# Side-chain replacements in a nanobody against a MoaD/ThiS family protein

This site on a MoaD/ThiS family protein from Bacillaceae poses a problem of fit. Its strands and loops expose largely nonpolar side chains, which a binder must cover while also satisfying the backbone polar groups among them. The binder is a single-domain antibody (VHH). All structures are models, and every gain, loss or retention of binding is computed rather than measured.

Target sequence: MKVIYRYFGVPVPVLTDEKKEIEIGIGSTIDELMNVLCADMEEASSEMLQKATFLVNNIGAKRETVLNDNDEIIILNPIGGG

Starting binder sequence: QVQLQESGGGLVAAGGSLRLSCAASGNSFIVLYMGWYRQAPGKERELVASIYSDGTIYYADSVKGRFTISRDNAKNTVYLAMASLKPEDTAVYYCAALVYDLDGDPDDPENMRLYWGQGTQVTVSS

Predicted structure:
């Protein structure tokens, strides 16, 4: 299945606020998506994304959230909010 | 529920200026992020400028030096001052707000939501 993802807000060196498409297995979770995206990242970037938050179709989600075809995922670095 | 109300669009001659505003309204929320996006006919929506609650600001390269984003925290309102406007700035401009619901369970990810405004047309004539 195809999903669309991007890093929201201020760009970081490894990720930009550019929409990207990726093919993943049917029934994949956000956690499985992140494992694919982080596979070729340096350890520092991968560790930074361990604390990321996520939106699916504009609503907050968790790593266990199951994704559907054409879902839009926003990956957020936690800036403020609390 | 949070609602976004955009205003300030219109028709302007090249080299002119406009000021957009976007107000977030609702109960028991904070705004973590506000941003302006635009969509020209036949193109995808693109980020123009954004501002985080900590004051961090981003501009797209195409608008740096011409556009200024600012925020009035007391009114939950973001502004986009657009100067030296060009015909290529013609688009529908959308406000986006990342909002955190204060009444929800702190561990609930659905407390965080992204809202979009209805859009305001900016047309720059040559």
């Amino acid at each position: 299945m195809k999903v669309i993802y991007r890093y929201f807000g201020v760009p970081v060196p490894v990720l930009t606020d550019e929409k990207k498409e990726i093919e993943i297995g049917i029934g994949s979770t956000i956690d499985e998506l992140m494992n694919v995206l982080c596979a070729d990242m340096e350890e520092a970037s991968s560790e930074m994304l361990q604390k990321a938050t996520f939106l699916v179709n504009n609503i907050g989600a968790k790593r266990e959230t199951v994704l559907n075809d054409n879902d839009e995922i926003i990956i957020l670095n936690p800036i403020g909010g609390g | 529920q949070v609602q976004l109300q955009e205003s300030g669009g219109g028709l302007v001659a090249a080299g002119g200026s406009l000021r957009l505003s976007c107000a977030a309204s609702g109960n028991s929320f904070i705004v973590l992020y506000m941003g302006w996006y635009r969509q020209a006919p036949g193109k995808e929506r693109e980020l123009v400028a954004s501002i985080y609650s900590d004051g961090t600001i981003y501009y797209a390269d195409s608008v740096k030096g011409r556009f200024t984003i600012s925020r009035d925290n007391a009114k939950n309102t973001v502004y986009l001052a657009m100067a030296s406007l060009k015909p290529e700035d013609t688009a529908v401009y959308y406000c986006a707000a990342l909002v955190y619901d204060l009444d929800g369970d702190p561990d609930d990810p659905e407390n965080m939501r992204l809202y979009w405004g209805q859009g305001t047309q900016v047309t720059v004539s040559s």

Numbering is sequential along each chain, not by an antibody scheme. Every replacement is in the binder, and each variant is built on and compared with the reference, the best design up to that point.

## CDR3, CDR1 and the target's strands

There is reason to expect that changing proline 109 to asparagine and leucine 114 to asparagine makes binding much weaker. In the starting reference, Pro109 rests on target Ala61, while Leu114 touches target Phe8, Leu55 and Asn58, sharing a backbone hydrogen bond with the last. The variant has no reliable pose. Polar amides probably suit these nonpolar contacts poorly.

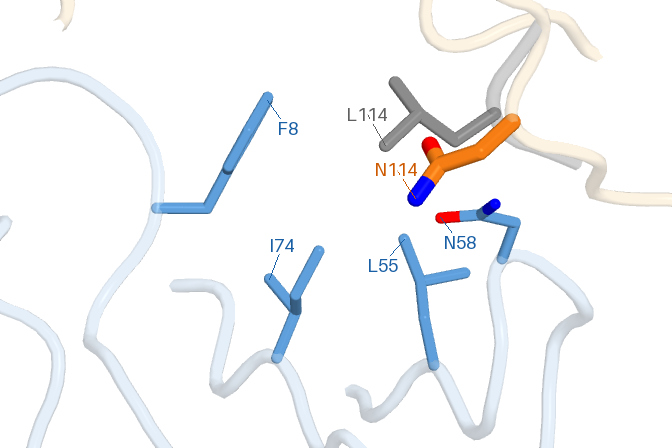
Leucine 114 (gray, old) to asparagine (orange, new), overlaid on the reference pose, with target Phe8, Leu55, Asn58 and Ile74 in blue. Dashes in these pictures mark polar contacts in a single prediction; some don't hold up in repeat predictions, and the text doesn't count them.

Should proline 109 be changed to phenylalanine and methionine 112 to isoleucine, recognition is predicted to deteriorate. Met112 lies against target Leu55 and hydrogen-bonds to target Gly60, backbone to backbone. The variant cannot be placed confidently. Either a large ring at 109 or branching near the backbone at 112 might interfere.

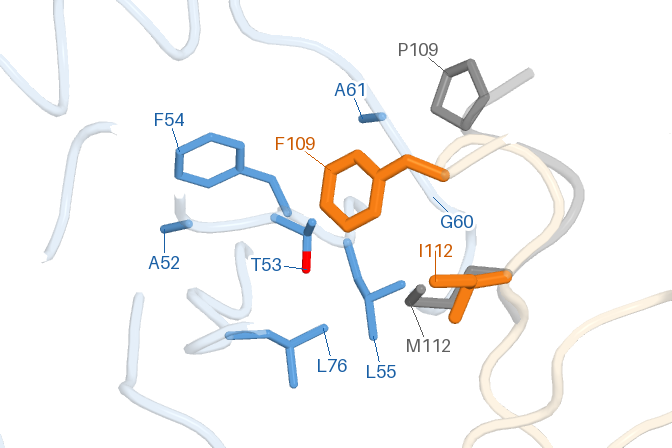
Proline 109 to phenylalanine and methionine 112 to isoleucine, overlaid on the reference pose, near target Leu55, Gly60 and Ala61.

With tyrosine 33 changed to histidine and leucine 98 to methionine, the binder is expected to hold the target far more loosely. Tyr33 in CDR1 meets target Phe8, and Leu98 in CDR3 covers target Leu55 and Leu76. No dependable complex emerges. A more polar ring and a more flexible chain may cover this patch less well.

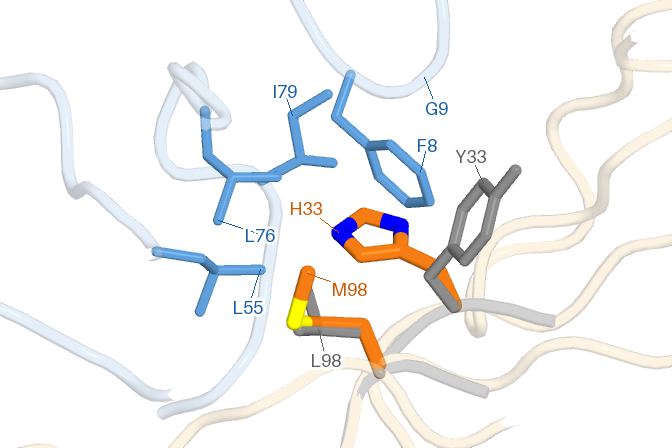
Tyrosine 33 to histidine and leucine 98 to methionine, overlaid on the reference pose, near target Phe8, Leu55 and Leu76.

Changing leucine 114 to histidine alone is predicted to make binding much weaker. The pose becomes uncertain, and here the loss belongs to one position. A flat, polar imidazole is plausibly a poor substitute for leucine against target Phe8 and Leu55.

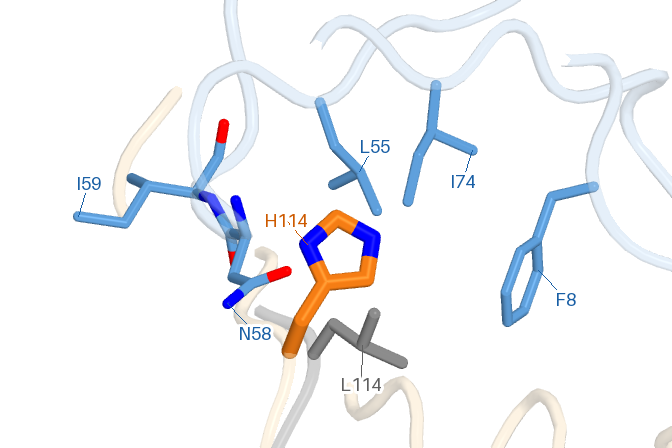
Leucine 114 to histidine, overlaid on the reference pose, near target Phe8, Leu55 and Asn58.

Should isoleucine 30 be changed to arginine and methionine 112 to glutamine, modelled recognition improves. Both replacements enter the reference. Residue 30 has no persistent target contact in either form. Gln112 keeps the backbone bond to target Gly60 but leaves target Leu55, and the pose shifts. Binder Tyr33 gains target Leu76 and Pro78, and framework Glu44 reaches target Thr16. Meanwhile binder Leu98 loses target Leu55, and Leu114 loses target Phe8 and its bond to target Asn58. The new seating may explain the gain, but neither replacement can be credited alone.

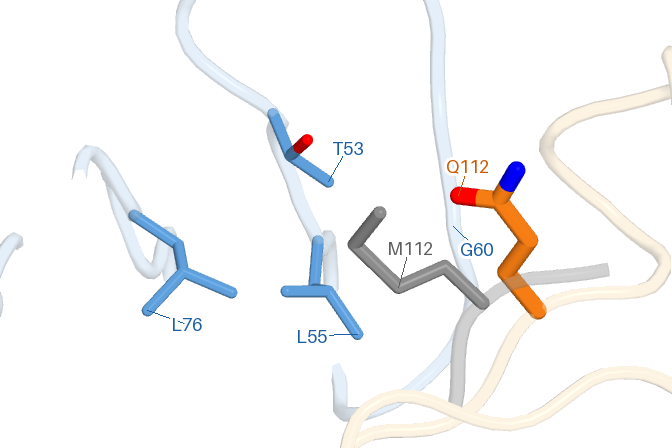
Methionine 112 to glutamine, with target Thr53, Leu55, Gly60 and Leu76.

## The CDR loops and the target's loops

With glutamate 110 changed to aspartate and arginine 113 to methionine, the binder is expected to attach far more loosely. Both original residues lean on target Ile59, and Glu110 also forms a backbone hydrogen bond with target Gly60. The variant lacks a trustworthy pose. Aspartate offers less reach, while methionine removes a charged tip that may prefer solvent.

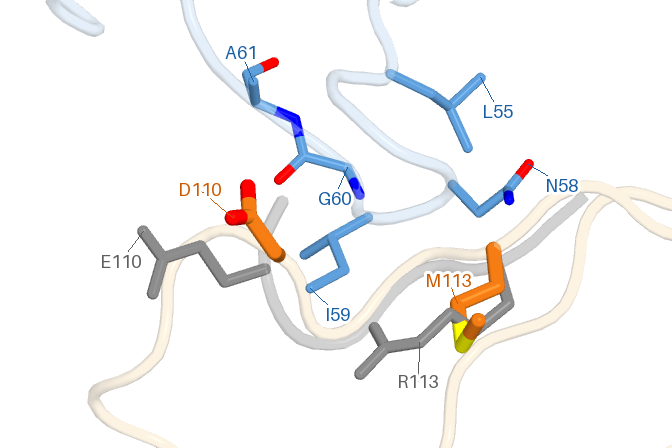
Glutamate 110 to aspartate and arginine 113 to methionine, overlaid on the reference pose, near target Ile59 and Gly60.

There is reason to expect that changing leucine 98 to phenylalanine and arginine 113 to isoleucine makes binding much weaker. Leu98 now sits against target Thr53 and Leu76, where a ring may be too bulky, and isoleucine may not reproduce arginine's contact with target Ile59. No convincing pose is available to separate these possibilities.

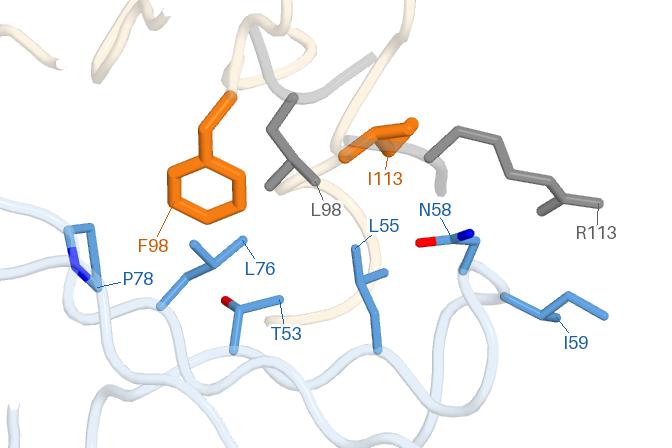
Leucine 98 to phenylalanine and arginine 113 to isoleucine, with target Thr53, Ile59 and Leu76.

Should tyrosine 52 be changed to histidine and proline 109 to valine, recognition is predicted to improve. The pair is carried forward. In CDR2, His52 retains target Ile79 but gives up target Pro78. Residue 109 moves from target Gly60 and Ala61 to Ala61 and Lys62. Binder Tyr33 loses target Leu76, and Glu110 loses its backbone bond. Valine may fit this loop better, though the contacts do not clearly explain the gain.

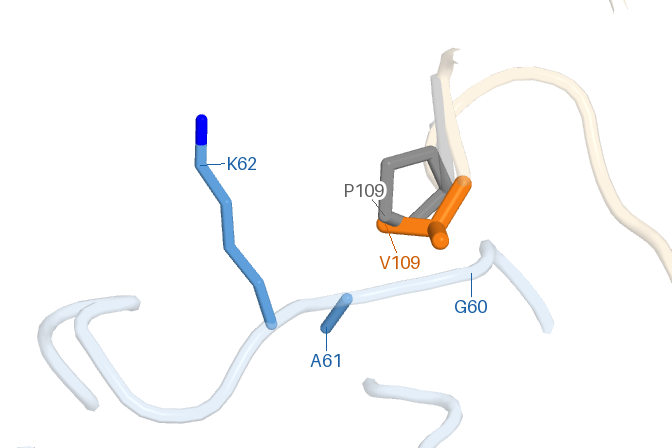
Proline 109 to valine, with target Gly60, Ala61 and Lys62.

Once tyrosine 58 is changed to asparagine and leucine 114 to phenylalanine, computed binding is far looser. In the reference, binder Tyr58 spans target Val10 and Ile79, and Leu114 contacts target Leu55 and Ile74. The variant's placement is uncertain. It removes a broad ring from one nonpolar patch and may crowd the other.

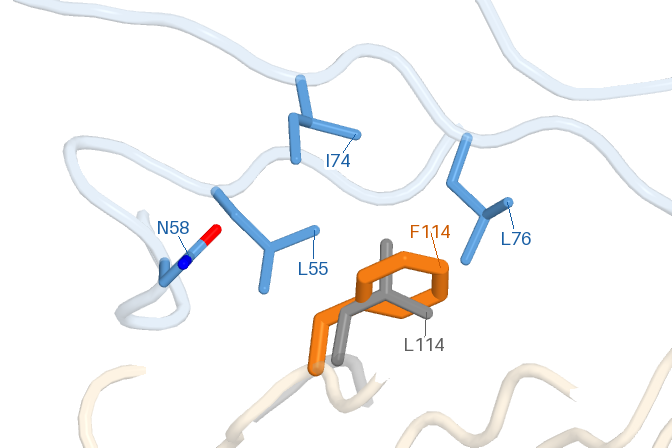
Leucine 114 to phenylalanine, with target Leu55, Asn58, Ile74 and Leu76.

Changing leucine 98 to tyrosine and valine 109 to glutamate is expected to make binding much weaker. Glutamate could in principle pair with target Lys62, but no reliable pose supports this. Charge beside target Ala61 or bulk against target Thr53 and Leu76 could be responsible.

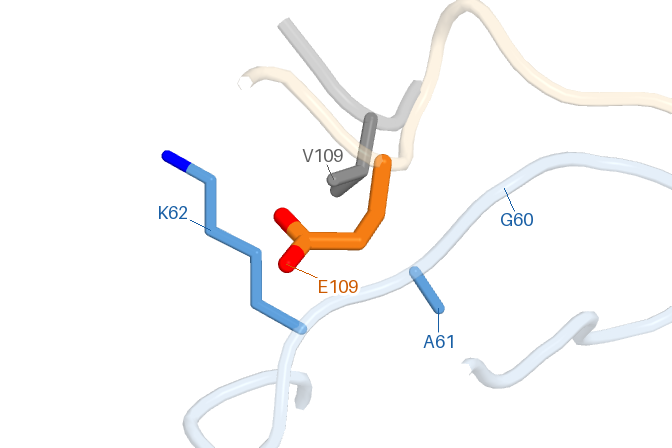
Valine 109 to glutamate, with target Gly60, Ala61 and Lys62.

Should valine 109 be returned to proline and leucine 114 changed to phenylalanine, predicted recognition deteriorates. Proline keeps valine's contacts with target Ala61 and Lys62. Phe114 retains target Leu55 but trades Ile74 for Leu76, which binder Leu98 no longer touches. The ring may therefore displace a neighbor, although the reversion could also contribute.

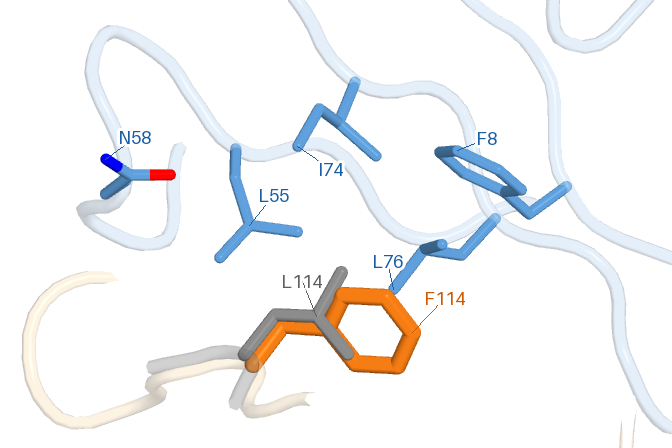
Leucine 114 to phenylalanine, with target Leu55, Ile74 and Leu76.

## The surface around target Pro78 and the rim of the interface

With tyrosine 33 changed to isoleucine, the binder is predicted to bind about as before. Both side chains touch target Pro78, suggesting that this contact needs nonpolar surface rather than a ring or hydroxyl. The reference keeps tyrosine.

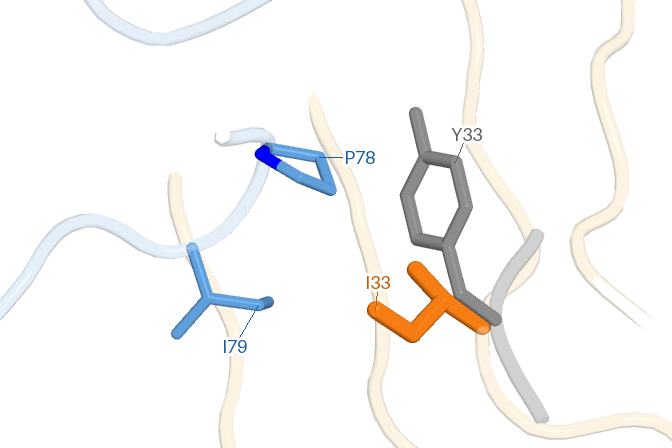
Tyrosine 33 to isoleucine, with target Pro78 and Ile79.

There is reason to expect that changing arginine 113 to leucine and leucine 114 to isoleucine makes binding much weaker. The contacts with target Ile59, Leu55 and Ile74 can no longer be modelled confidently. Both new residues are hydrophobic, so shape, or the loss of arginine's charge, presumably matters.

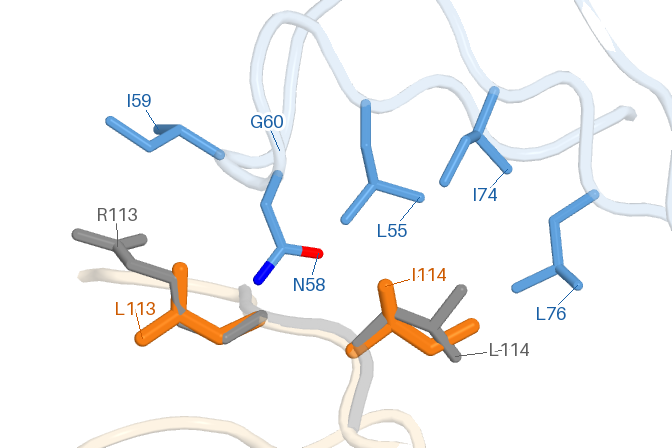
Arginine 113 to leucine and leucine 114 to isoleucine, overlaid on the reference pose, near target Leu55, Ile59 and Ile74.

Should serine 50 be changed to phenylalanine and leucine 98 to tyrosine, recognition is expected to deteriorate sharply. Ser50 in CDR2 sits against target Pro78 and hydrogen-bonds to its backbone. Phenylalanine lacks serine's hydroxyl, and both new rings probably demand too much room. The variant finds no credible pose.

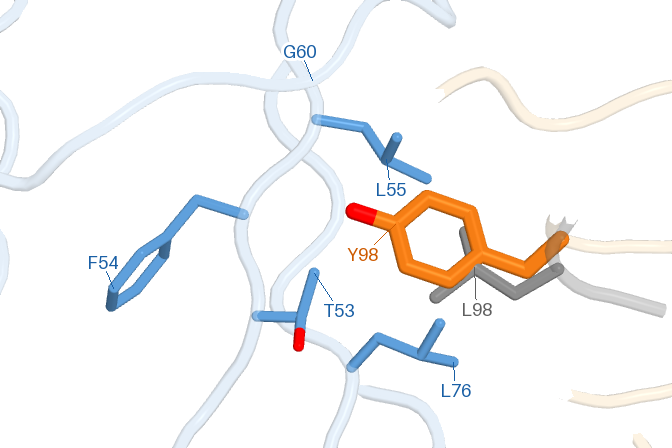
Leucine 98 to tyrosine, with target Thr53, Leu55 and Leu76.

Once proline 106 is changed to aspartate, the binder is predicted to bind more tightly. This variant becomes the reference. Neither residue makes lasting contact with the target, so contacts do not explain the result. An effect on CDR3 conformation is possible.

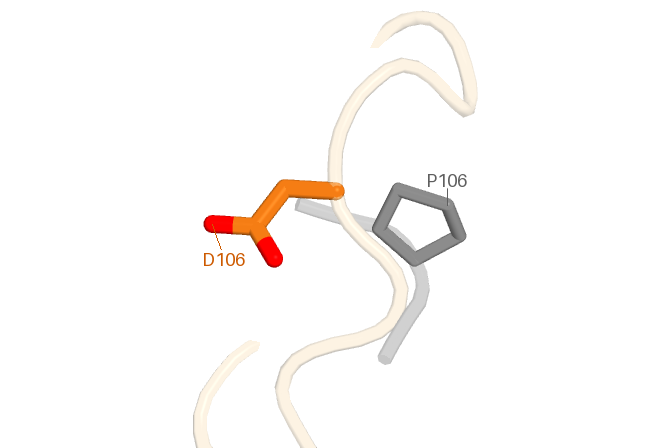
Proline 106 to aspartate, with no target residue near enough to be drawn.

Changing isoleucine 51 to glutamate and tyrosine 58 to arginine is expected to make binding much weaker. Ile51 only grazes target Ile79, while binder Tyr58 covers target Val10 and Ile79. The resulting pose is unreliable. Charges may suit this nonpolar patch poorly, or glutamate may disturb CDR2 itself.

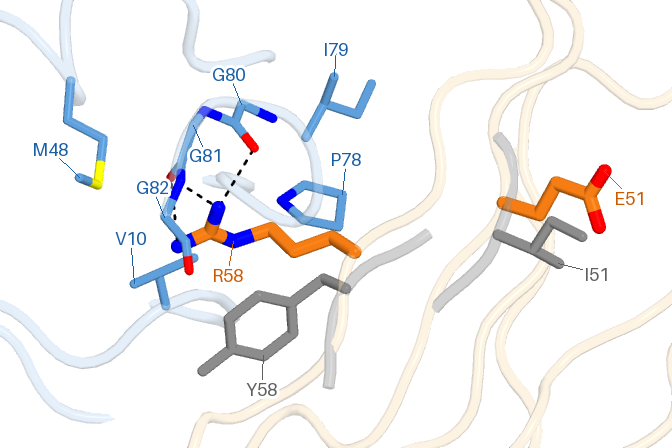
Isoleucine 51 to glutamate and tyrosine 58 to arginine, overlaid on the reference pose, near target Val10, Pro78 and Ile79.

## The whole interface

The best design carries Arg30, His52, Asp106, Val109 and Gln112. Its interface is modelled with confidence, and its predicted binding is far better than that of the start.

Final binder sequence: QVQLQESGGGLVAAGGSLRLSCAASGNSFRVLYMGWYRQAPGKERELVASIHSDGTIYYADSVKGRFTISRDNAKNTVYLAMASLKPEDTAVYYCAALVYDLDGDDDDVENQRLYWGQGTQVTVSS

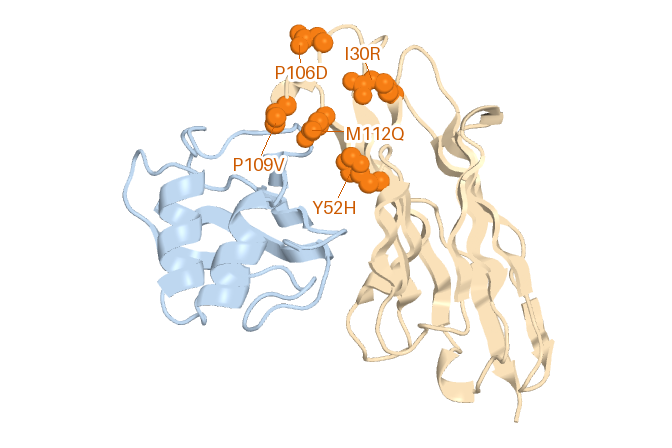
The final complex, with the target pale blue, the binder pale orange and side chains differing from the start as orange spheres.

The predictions favor leucine at binder positions 114 and 98, covering target Leu55 and Ile74, and Thr53 and Leu76, respectively. On the target's loops they favor compact, nonpolar Val109 against Gly60 to Lys62, Gln112 with its backbone bond to Gly60, and long Arg113 against Ile59. Around target Pro78 and Ile79, they favor small, hydrogen-bonding Ser50, His52 and the broad ring of Tyr58, while position 33 accepts tyrosine or isoleucine. Away from the target, they prefer aspartate to proline at 106.

The binder's framework also contributes, although it is not varied: Tyr37 and Trp116 meet target Phe8, Leu47 covers target Gly9, Val10 and Pro78, and Arg45 hydrogen-bonds to target Asp17. Binder Glu44 lies near the like charges of target Asp17 and Glu18.

The predictions disfavor rings at binder positions 50, 98 and 114, polar residues at 114, purely hydrophobic residues at 113, and loss of the ring at 58. Apart from histidine at 114, these cautions rest on paired replacements and are correspondingly less certain.